# Editing a helical minibinder against a DUF2808 protein

Target, a DUF2808 domain-containing protein from Oscillatoriales: MLSPDSAMRRVFLGIAVTGLLITAMPTPPSWAFRCSGLTVFGGVRRDRELKYCVQNGRENSWDRYWLKIPKEKVNLAISELRINYPENYRGEFNEDRIEVTVNGNKIDLDDAFWDRDNRFIQIYPTEAIPANTDIEIVLNNVRNPNFGGMFNFNALVVTRGGPPIPEYIGTWVLAIN

Starting binder, 63 residues: QQQEEDEAEQARDDARILQEAEDYMSQQKGMSDKAAEHFMALVQEYMAIRRQRRRRQRARRRQ

Computed backbone of the complex, before any changes:
């Protein structure tokens, strides 16, 4: 009960190896944005997951993040924005290059600072952000971690009329490859 | 002078946040003693973050 398949498999494997040269899948261009709705298969509930885009999404590279907060999450005027990130995210931020837009319009900031030791970014708009507006936090000149993964960036806000401390409103599940 | 103004600003900020925290807790129905203690611990942590920010702002002004 000897299988004749041994010799034929070795011949087919030789031919199949040659054929593999035609199956190279193109990588996306480096200028293509990567957004959460296109590249992330989430385990976070829809009502807690926030949308985002990244310019590169590649480990060990320079990047730019667009972190979005939809108007449905902005129930009171916002005096401060905060981003907490996990311990396994080893990337670096440039606090001098942080911007915020409200309904597409860049706003003035009194301050933005990155506390590396406690793993948060805190942002202080000059004027409170009105309720029911779309907010986008732009982190320019980010250095992505050397090793990629899925990183939960938590969004928190301080509001006018709510508790006087940051409140969690949702999570950006960043995919860095 | 500048240091005294910065310290007064910090004290006013701390007092404002504490007053707002007390006002917020007084509006909450059914807040347990444990929940109130946890909330006040978060308030203290937040006040420390704001003090750190003011120190950084002072350092930036001297550049």
């Amino acid at each position: 009960m000897l299988s004749p398949d041994s010799a034929m498999r070795r011949v087919f494997l030789g031919i199949a190896v040659t054929g593999l040269l035609i199956t190279a899948m193109p990588t996306p261009p480096s200028w293509a944005f990567r957004c959460s709705g296109l590249t992330v298969f989430g385990g976070v509930r829809r009502d807690r997951e926030l949308k985002y885009c990244v310019q590169n999404g590649r480990e060990n590279s320079w990047d730019r993040y667009w972190l979005k907060i939809p108007k449905e999450k902005v129930n009171l005027a916002i005096s401060e924005l905060r981003i907490n990130y996990p311990e396994n995210y080893r990337g670096e931020f440039n606090e001098d290059r942080i911007e915020v837009t409200v309904n597409g319009n860049k706003i003035d900031l009194d301050d933005a600072f990155w506390d590396r030791d406690n793993r948060f970014i805190q942002i202080y708009p000059t004027e409170a952000i009105p309720a029911n507006t779309d907010i986008e936090i732009v982190l320019n000149n980010v250095r992505n971690p050397n090793f990629g993964g899925m990183f939960n960036f938590n969004a928190l806000v301080v509001t006018r009329g709510g508790p006087p401390i940051p409140e969690y409103i949702g999570t950006w599940v960043l995919a860095i490859n | 002078q500048q240091q005294e103004e910065d310290e007064a600003e910090q004290a006013r900020d701390d007092a404002r946040i504490l007053q707002e925290a007390e006002d917020y807790m007084s509006q909450q129905k059914g807040m347990s003693d444990k929940a109130a203690e946890h909330f006040m611990a978060l308030v203290q942590e937040y006040m420390a973050i704001r003090r750190q920010r003011r120190r950084r702002q002072r350092a930036r002004r001297r550049q």

All structures and effects on binding described here were computed, not measured.

The target site combined strands, carrying acidic Glu80 and Asp111 and aromatic Phe113, Phe120 and Tyr124, with a nonpolar loop from Gly162 to Ile165. The binder laid its second helix across both, while its first helix met the loop. Each trial edited the incumbent, meaning the best design so far.

Trial 1. Arg53Val/Arg56Tyr replaced two binder arginines that lay against target Phe113 and formed salt bridges with Asp111 and Glu95, respectively. In this variant, the predicted interaction with the target was greatly weakened. No reliable pose emerged, so the cause is uncertain, though removing positive charges from an acidic patch is a plausible one.

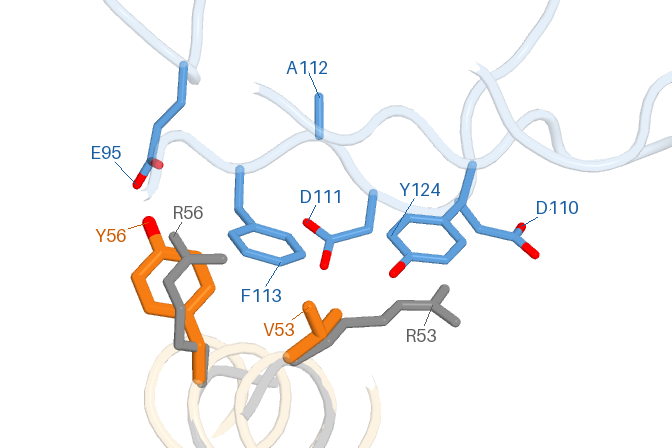
Arg53Val/Arg56Tyr is overlaid on the incumbent's pose, with old side chains gray, new ones orange and target residues, including Glu95, Asp111 and Phe113, blue. The close-ups each come from a single predicted structure, whose polar contacts are dashed; a bond that most other predictions lack is treated as absent in the text.

Trial 2. Tyr24Ser/Arg53Val/Arg60Ser changed a tyrosine resting on target Gly162 and Pro163, and arginines paired with target Asp111 and Asp96. In this variant, predicted recognition of the target was much poorer. Again the binder could not be placed with confidence. Arg53Val was common to both trials, making the short valine a suspect, but it was never tested alone.

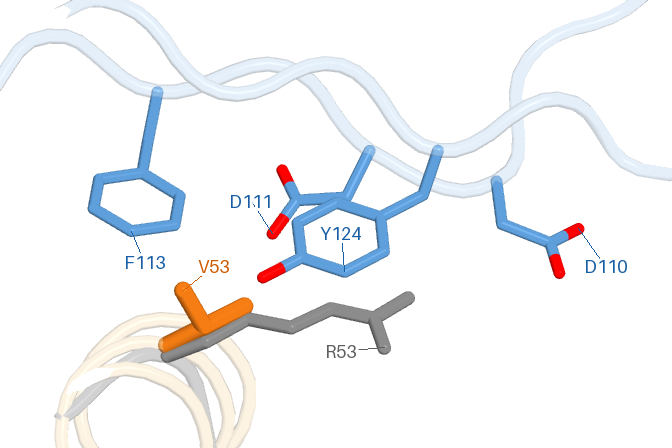
Arg53Val is overlaid on the incumbent's pose beside target Asp111, Phe113 and Tyr124.

Trial 3. Ile49Val/Arg53Tyr altered an isoleucine touching target Phe120 and the arginine touching Asp111, Phe113 and Tyr124. Relative to the incumbent, the pair made the modelled interaction much stronger, and it was carried forward. Val49 met target Phe120 and Gln122, while Tyr53 lay against Asp111 and Tyr124 and hydrogen-bonded to Asp110. Elsewhere, binder Glu45 gained a salt bridge to target Arg82. The helix may have seated better as a whole, with neither edit's share known.

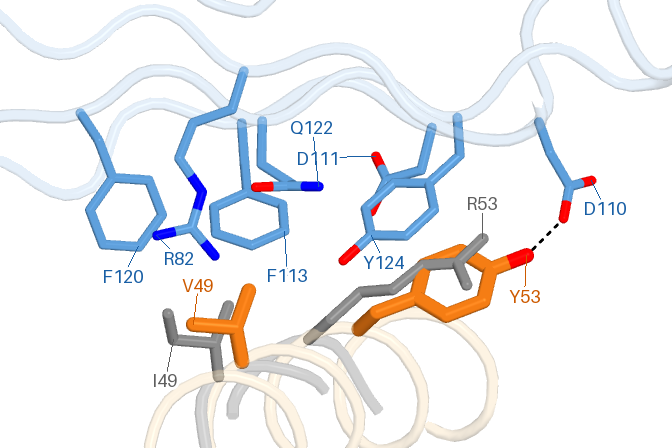
Ile49Val/Arg53Tyr is shown with target Asp110, Asp111, Phe120, Gln122 and Tyr124.

Trial 4. Phe39Met/Gln57Tyr replaced a ring covering target Pro164 and Ile165 and a glutamine hydrogen-bonded to target Asp110. These edits yielded a binder predicted to be looser. Met39 reached only Ile165, and Tyr57 found no lasting partner, so either lost contact could have been responsible.

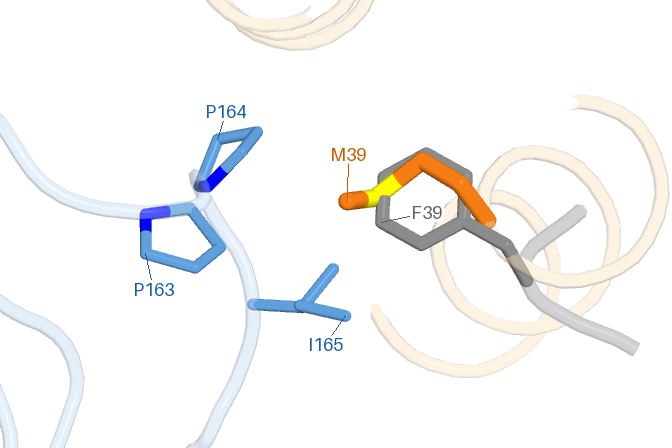
Phe39Met is shown beside target Pro163, Pro164 and Ile165.

Trial 5. Ile17Val/Leu42Gln changed an isoleucine that grazed target Pro164 and a leucine lying against Ile165. In this variant, the computed interaction was strengthened, and both edits joined the incumbent. The new residues kept their predecessors' contacts, and binder Tyr53 added packing against target Asp110. Such small differences do not readily explain the gain.

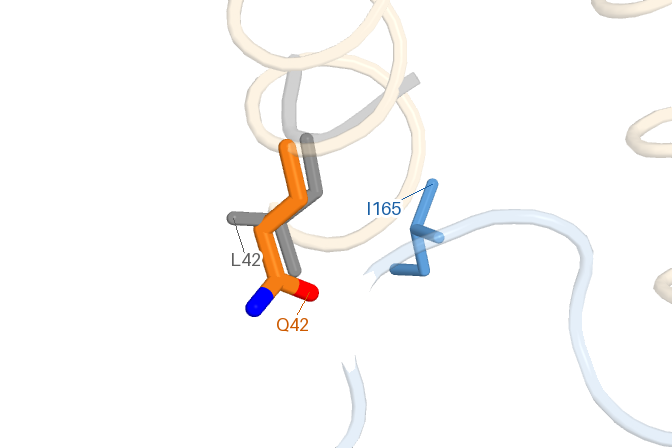
Leu42Gln is shown beside target Ile165.

Trial 6. Glu45Gln/Tyr53Arg neutralized the partner of target Arg82 and replaced the ring on target Asp110, Asp111 and Tyr124. In this variant, predicted recognition was much poorer. Gln45 had no stable contact. Arg53 recovered its salt bridge with Asp111, but the hydrogen bonds from binder positions 53, 57 and 60 to Asp110 disappeared. That one charge pair apparently could not offset the combined losses.

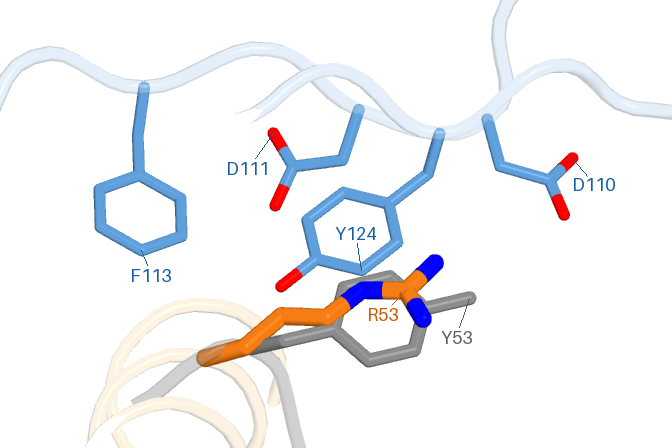
Tyr53Arg is shown with target Asp110, Asp111, Phe113 and Tyr124.

Trial 7. Phe39Met/Val43Ile altered two residues touching target Ile165, the phenylalanine also covering Pro164. Relative to the incumbent, these edits made the predicted interaction weaker. Both new side chains met Ile165, but Pro164 lost its contacts with binder positions 39 and 20. Together with trial 4, this suggests that a flat ring suits the proline better than flexible methionine does.

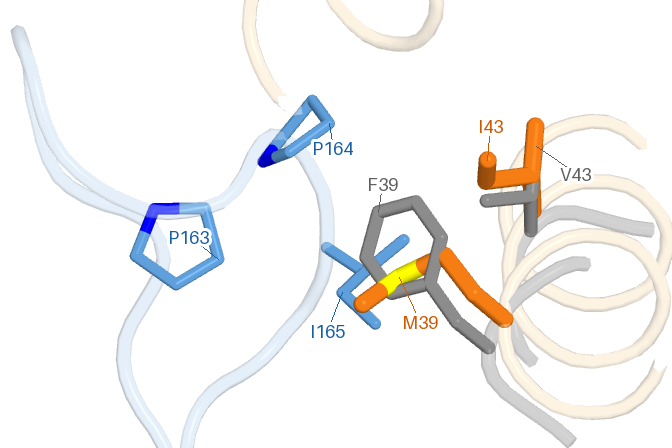
Phe39Met/Val43Ile is shown beside target Pro163, Pro164 and Ile165.

Trial 8. Glu45Gln/Arg50Gln put neutral amides in place of the residues salt-bridged to target Arg82 and Glu80. The pair yielded a binder expected to be far looser. Gln45 made no lasting contact, Gln50 hydrogen-bonded to target Arg82 and Tyr124, and binder Tyr46 lost much of its packing. The new hydrogen bonds were probably poor substitutes for complementary charges.

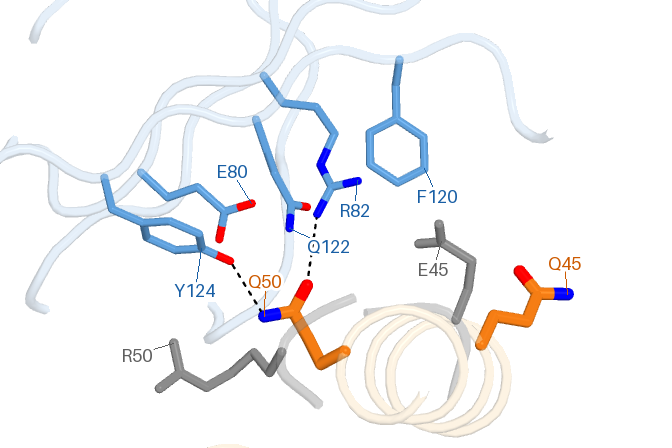
Glu45Gln/Arg50Gln is shown with target Glu80, Arg82 and Tyr124.

Trial 9. Tyr53Phe/Arg54Leu removed the hydroxyl bonded to target Asp110 and replaced an arginine with no regular target partner. In this variant, the predicted interaction was about preserved, and the incumbent stayed. Phe53 still lay against target Asp110, Asp111 and Tyr124, while Leu54 remained unengaged. The ring therefore seemed to matter more than its hydrogen bond.

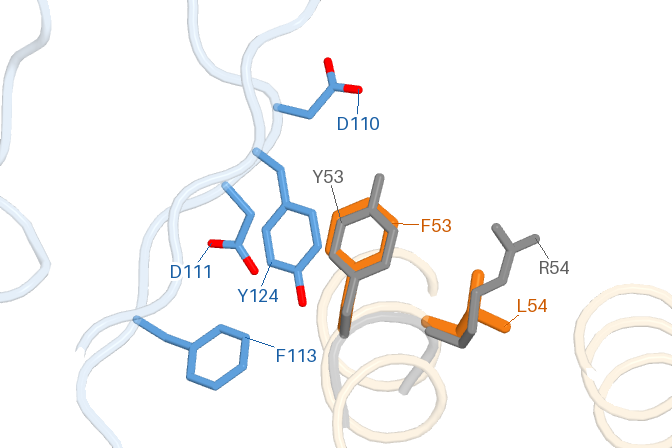
Tyr53Phe/Arg54Leu is shown with target Asp110, Asp111 and Tyr124.

Trial 10. Glu45Arg/Arg50Ser reversed the charge paired with target Arg82 and shortened the partner of target Glu80. In this variant, modelled recognition was much poorer. Neither new residue held on to the target, and binder Tyr46 lost contact with target Val158 and Pro164. Serine was presumably too short to reach, and Arg82 may have repelled the new arginine.

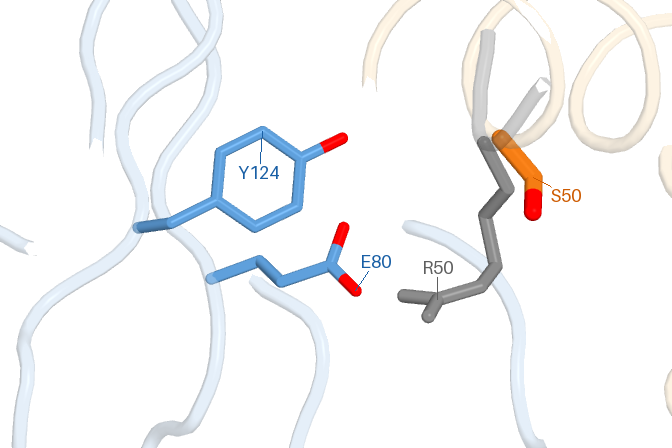
Arg50Ser is shown with target Glu80 and Tyr124.

Trial 11. Phe39Ile/Tyr46Leu replaced two rings on target Pro164 and Ile165. The tyrosine had also touched target Val158 and Pro166 and hydrogen-bonded to Glu80. Relative to the incumbent, the edits made the computed interaction weaker. Ile39 only brushed Ile165, and Leu46 retained just Pro166, suggesting that these smaller side chains could not span the surface.

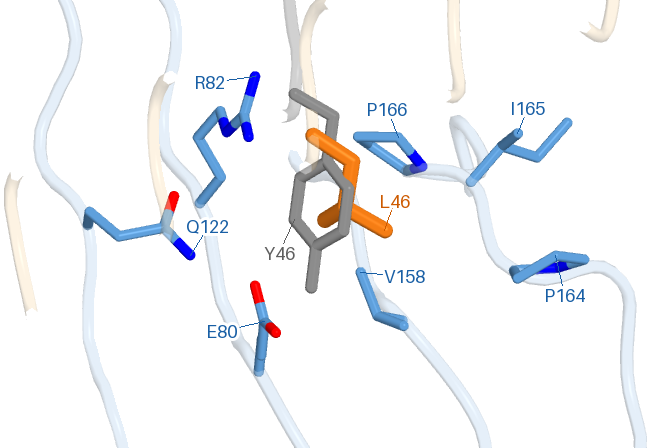
Tyr46Leu is shown with target Glu80, Val158, Pro164, Ile165 and Pro166.

Trial 12. Glu20Met/Val49Ala/Arg50Lys changed the glutamate on target Pro164, the valine on Phe120 and Gln122, and the arginine paired with Glu80. Together they yielded a binder predicted to be much looser. Met20 kept the proline contact, but Ala49 merely grazed target Arg82, and Lys50 scarcely reached Glu80. Lost packing at 49 may have contributed, as may lysine's shorter reach and lack of arginine's forked hydrogen-bonding tip.

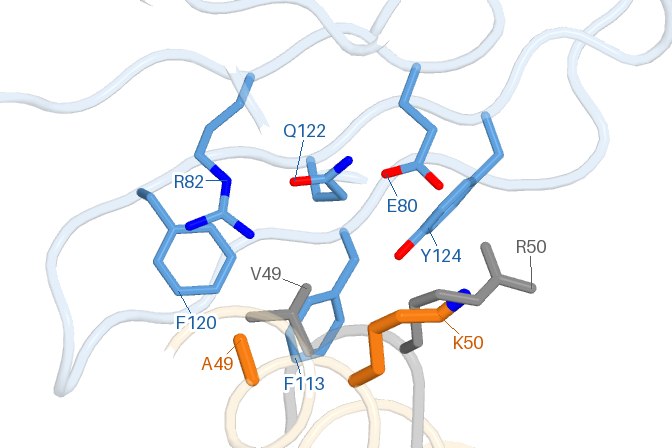
Val49Ala/Arg50Lys is shown with target Glu80, Arg82, Phe120 and Gln122.

Trial 13. Val17Leu/Val49Asp altered one valine skimming target Pro164 and another seated on Phe120 and Gln122. In this variant, the predicted interaction was greatly weakened. There was no dependable pose to inspect, but pressing a charged carboxylate against Phe120 would probably be costly because it must shed water.

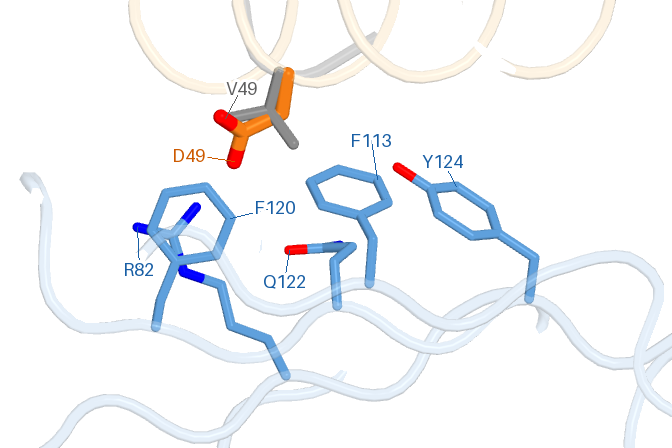
Val49Asp is overlaid on the incumbent's pose near target Arg82, Phe120 and Gln122.

Trial 14. Tyr46Arg/Gln57Met/Arg60Lys replaced the tyrosine spanning target Glu80 and the loop, the glutamine bonded to Asp110, and an arginine engaging Asp111 and the Asp110 backbone. In this variant, predicted recognition was better, and all three edits were kept. Arg46 formed a salt bridge with Glu80, lay along target Val158 and Pro166, and hydrogen-bonded to the Pro164 backbone. Met57 rested on Asp110, while Lys60 retained the salt bridge and backbone bond. Arg46 plausibly helped by combining reach with charge, although its effect was not isolated.

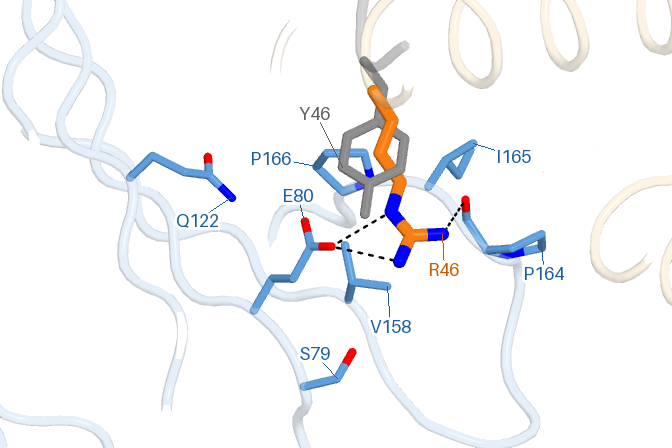
Tyr46Arg is shown with target Glu80, Val158, Pro164 and Pro166.

Trial 15. Arg12Glu/Glu22Arg/Lys29Gly changed two residues in the binder's first helix and one in its loop, none in regular contact with the target. Relative to the incumbent, they made the modelled interaction neither clearly stronger nor weaker, and were not kept. The replacements also stayed off the interface, which likely explains the tolerance.

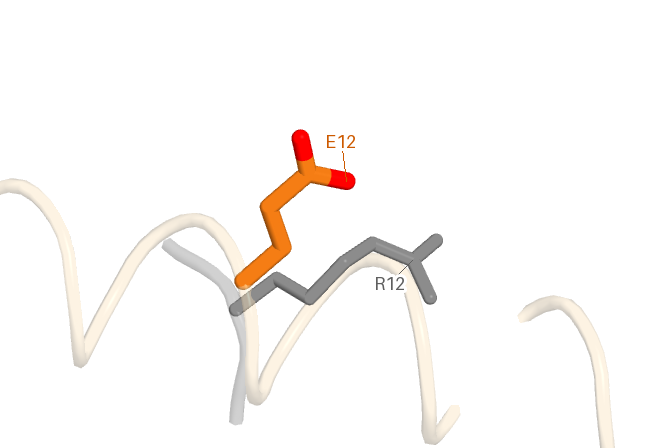
Arg12Glu is shown with no target residue near enough to draw.

Trial 16. Glu45Met/Arg50Asn replaced the salt-bridge partners of target Arg82 and Glu80. The edits yielded a binder expected to be far looser. Met45 found no steady partner, and Asn50 only hydrogen-bonded to target Tyr124. Even with binder Arg46 available to Glu80, losing both charge pairs appeared costly.

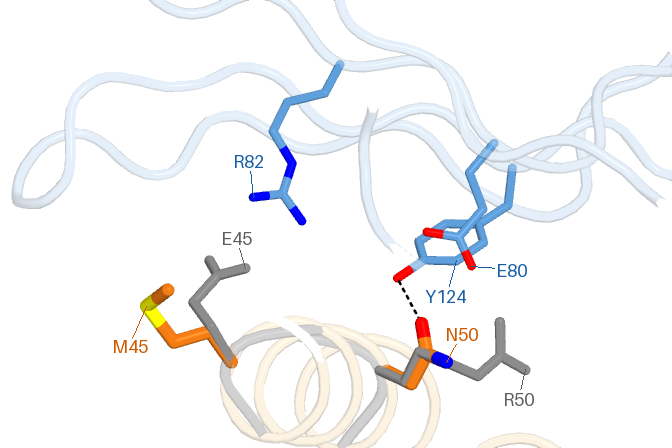
Glu45Met/Arg50Asn is shown with target Glu80, Arg82 and Tyr124.

The best design overall came from trial 14 and carried Ile17Val/Leu42Gln/Tyr46Arg/Ile49Val/Arg53Tyr/Gln57Met/Arg60Lys. Its interface was modelled with confidence, and its predicted binding was far better than the starting binder's.

Final binder: QQQEEDEAEQARDDARVLQEAEDYMSQQKGMSDKAAEHFMAQVQERMAVRRQYRRRMRAKRRQ

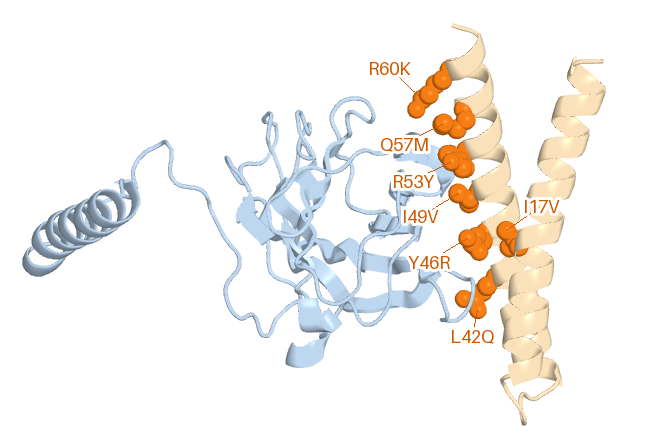
The final complex is shown with the target pale blue, the binder pale orange and side chains that differ from the start as orange spheres.

Against this target, the predictions favor a helix that matches the charges on the strands, with Glu45 opposite target Arg82, and Arg46 and Arg50 opposite Glu80. They favor a compact nonpolar valine at 49 against target Phe120, and an aromatic ring at 53, tyrosine or phenylalanine, over Asp110, Asp111 and Tyr124. At the target's nonpolar loop they favor phenylalanine at 39, with binder Tyr24 and Val43 alongside and glutamine accepted at 42. At the other end, the best design kept positive side chains at 56 and 60 near the target's Glu95 and Asp111 patch.

The predictions argue against removing the charges at 45 and 50, or assuming that lysine can stand in for Arg50. They also disfavor alanine or aspartate at 49, valine or arginine at 53, leucine at 46, and methionine or isoleucine at 39. Because every trial combined edits, each of these single-position preferences remains an inference.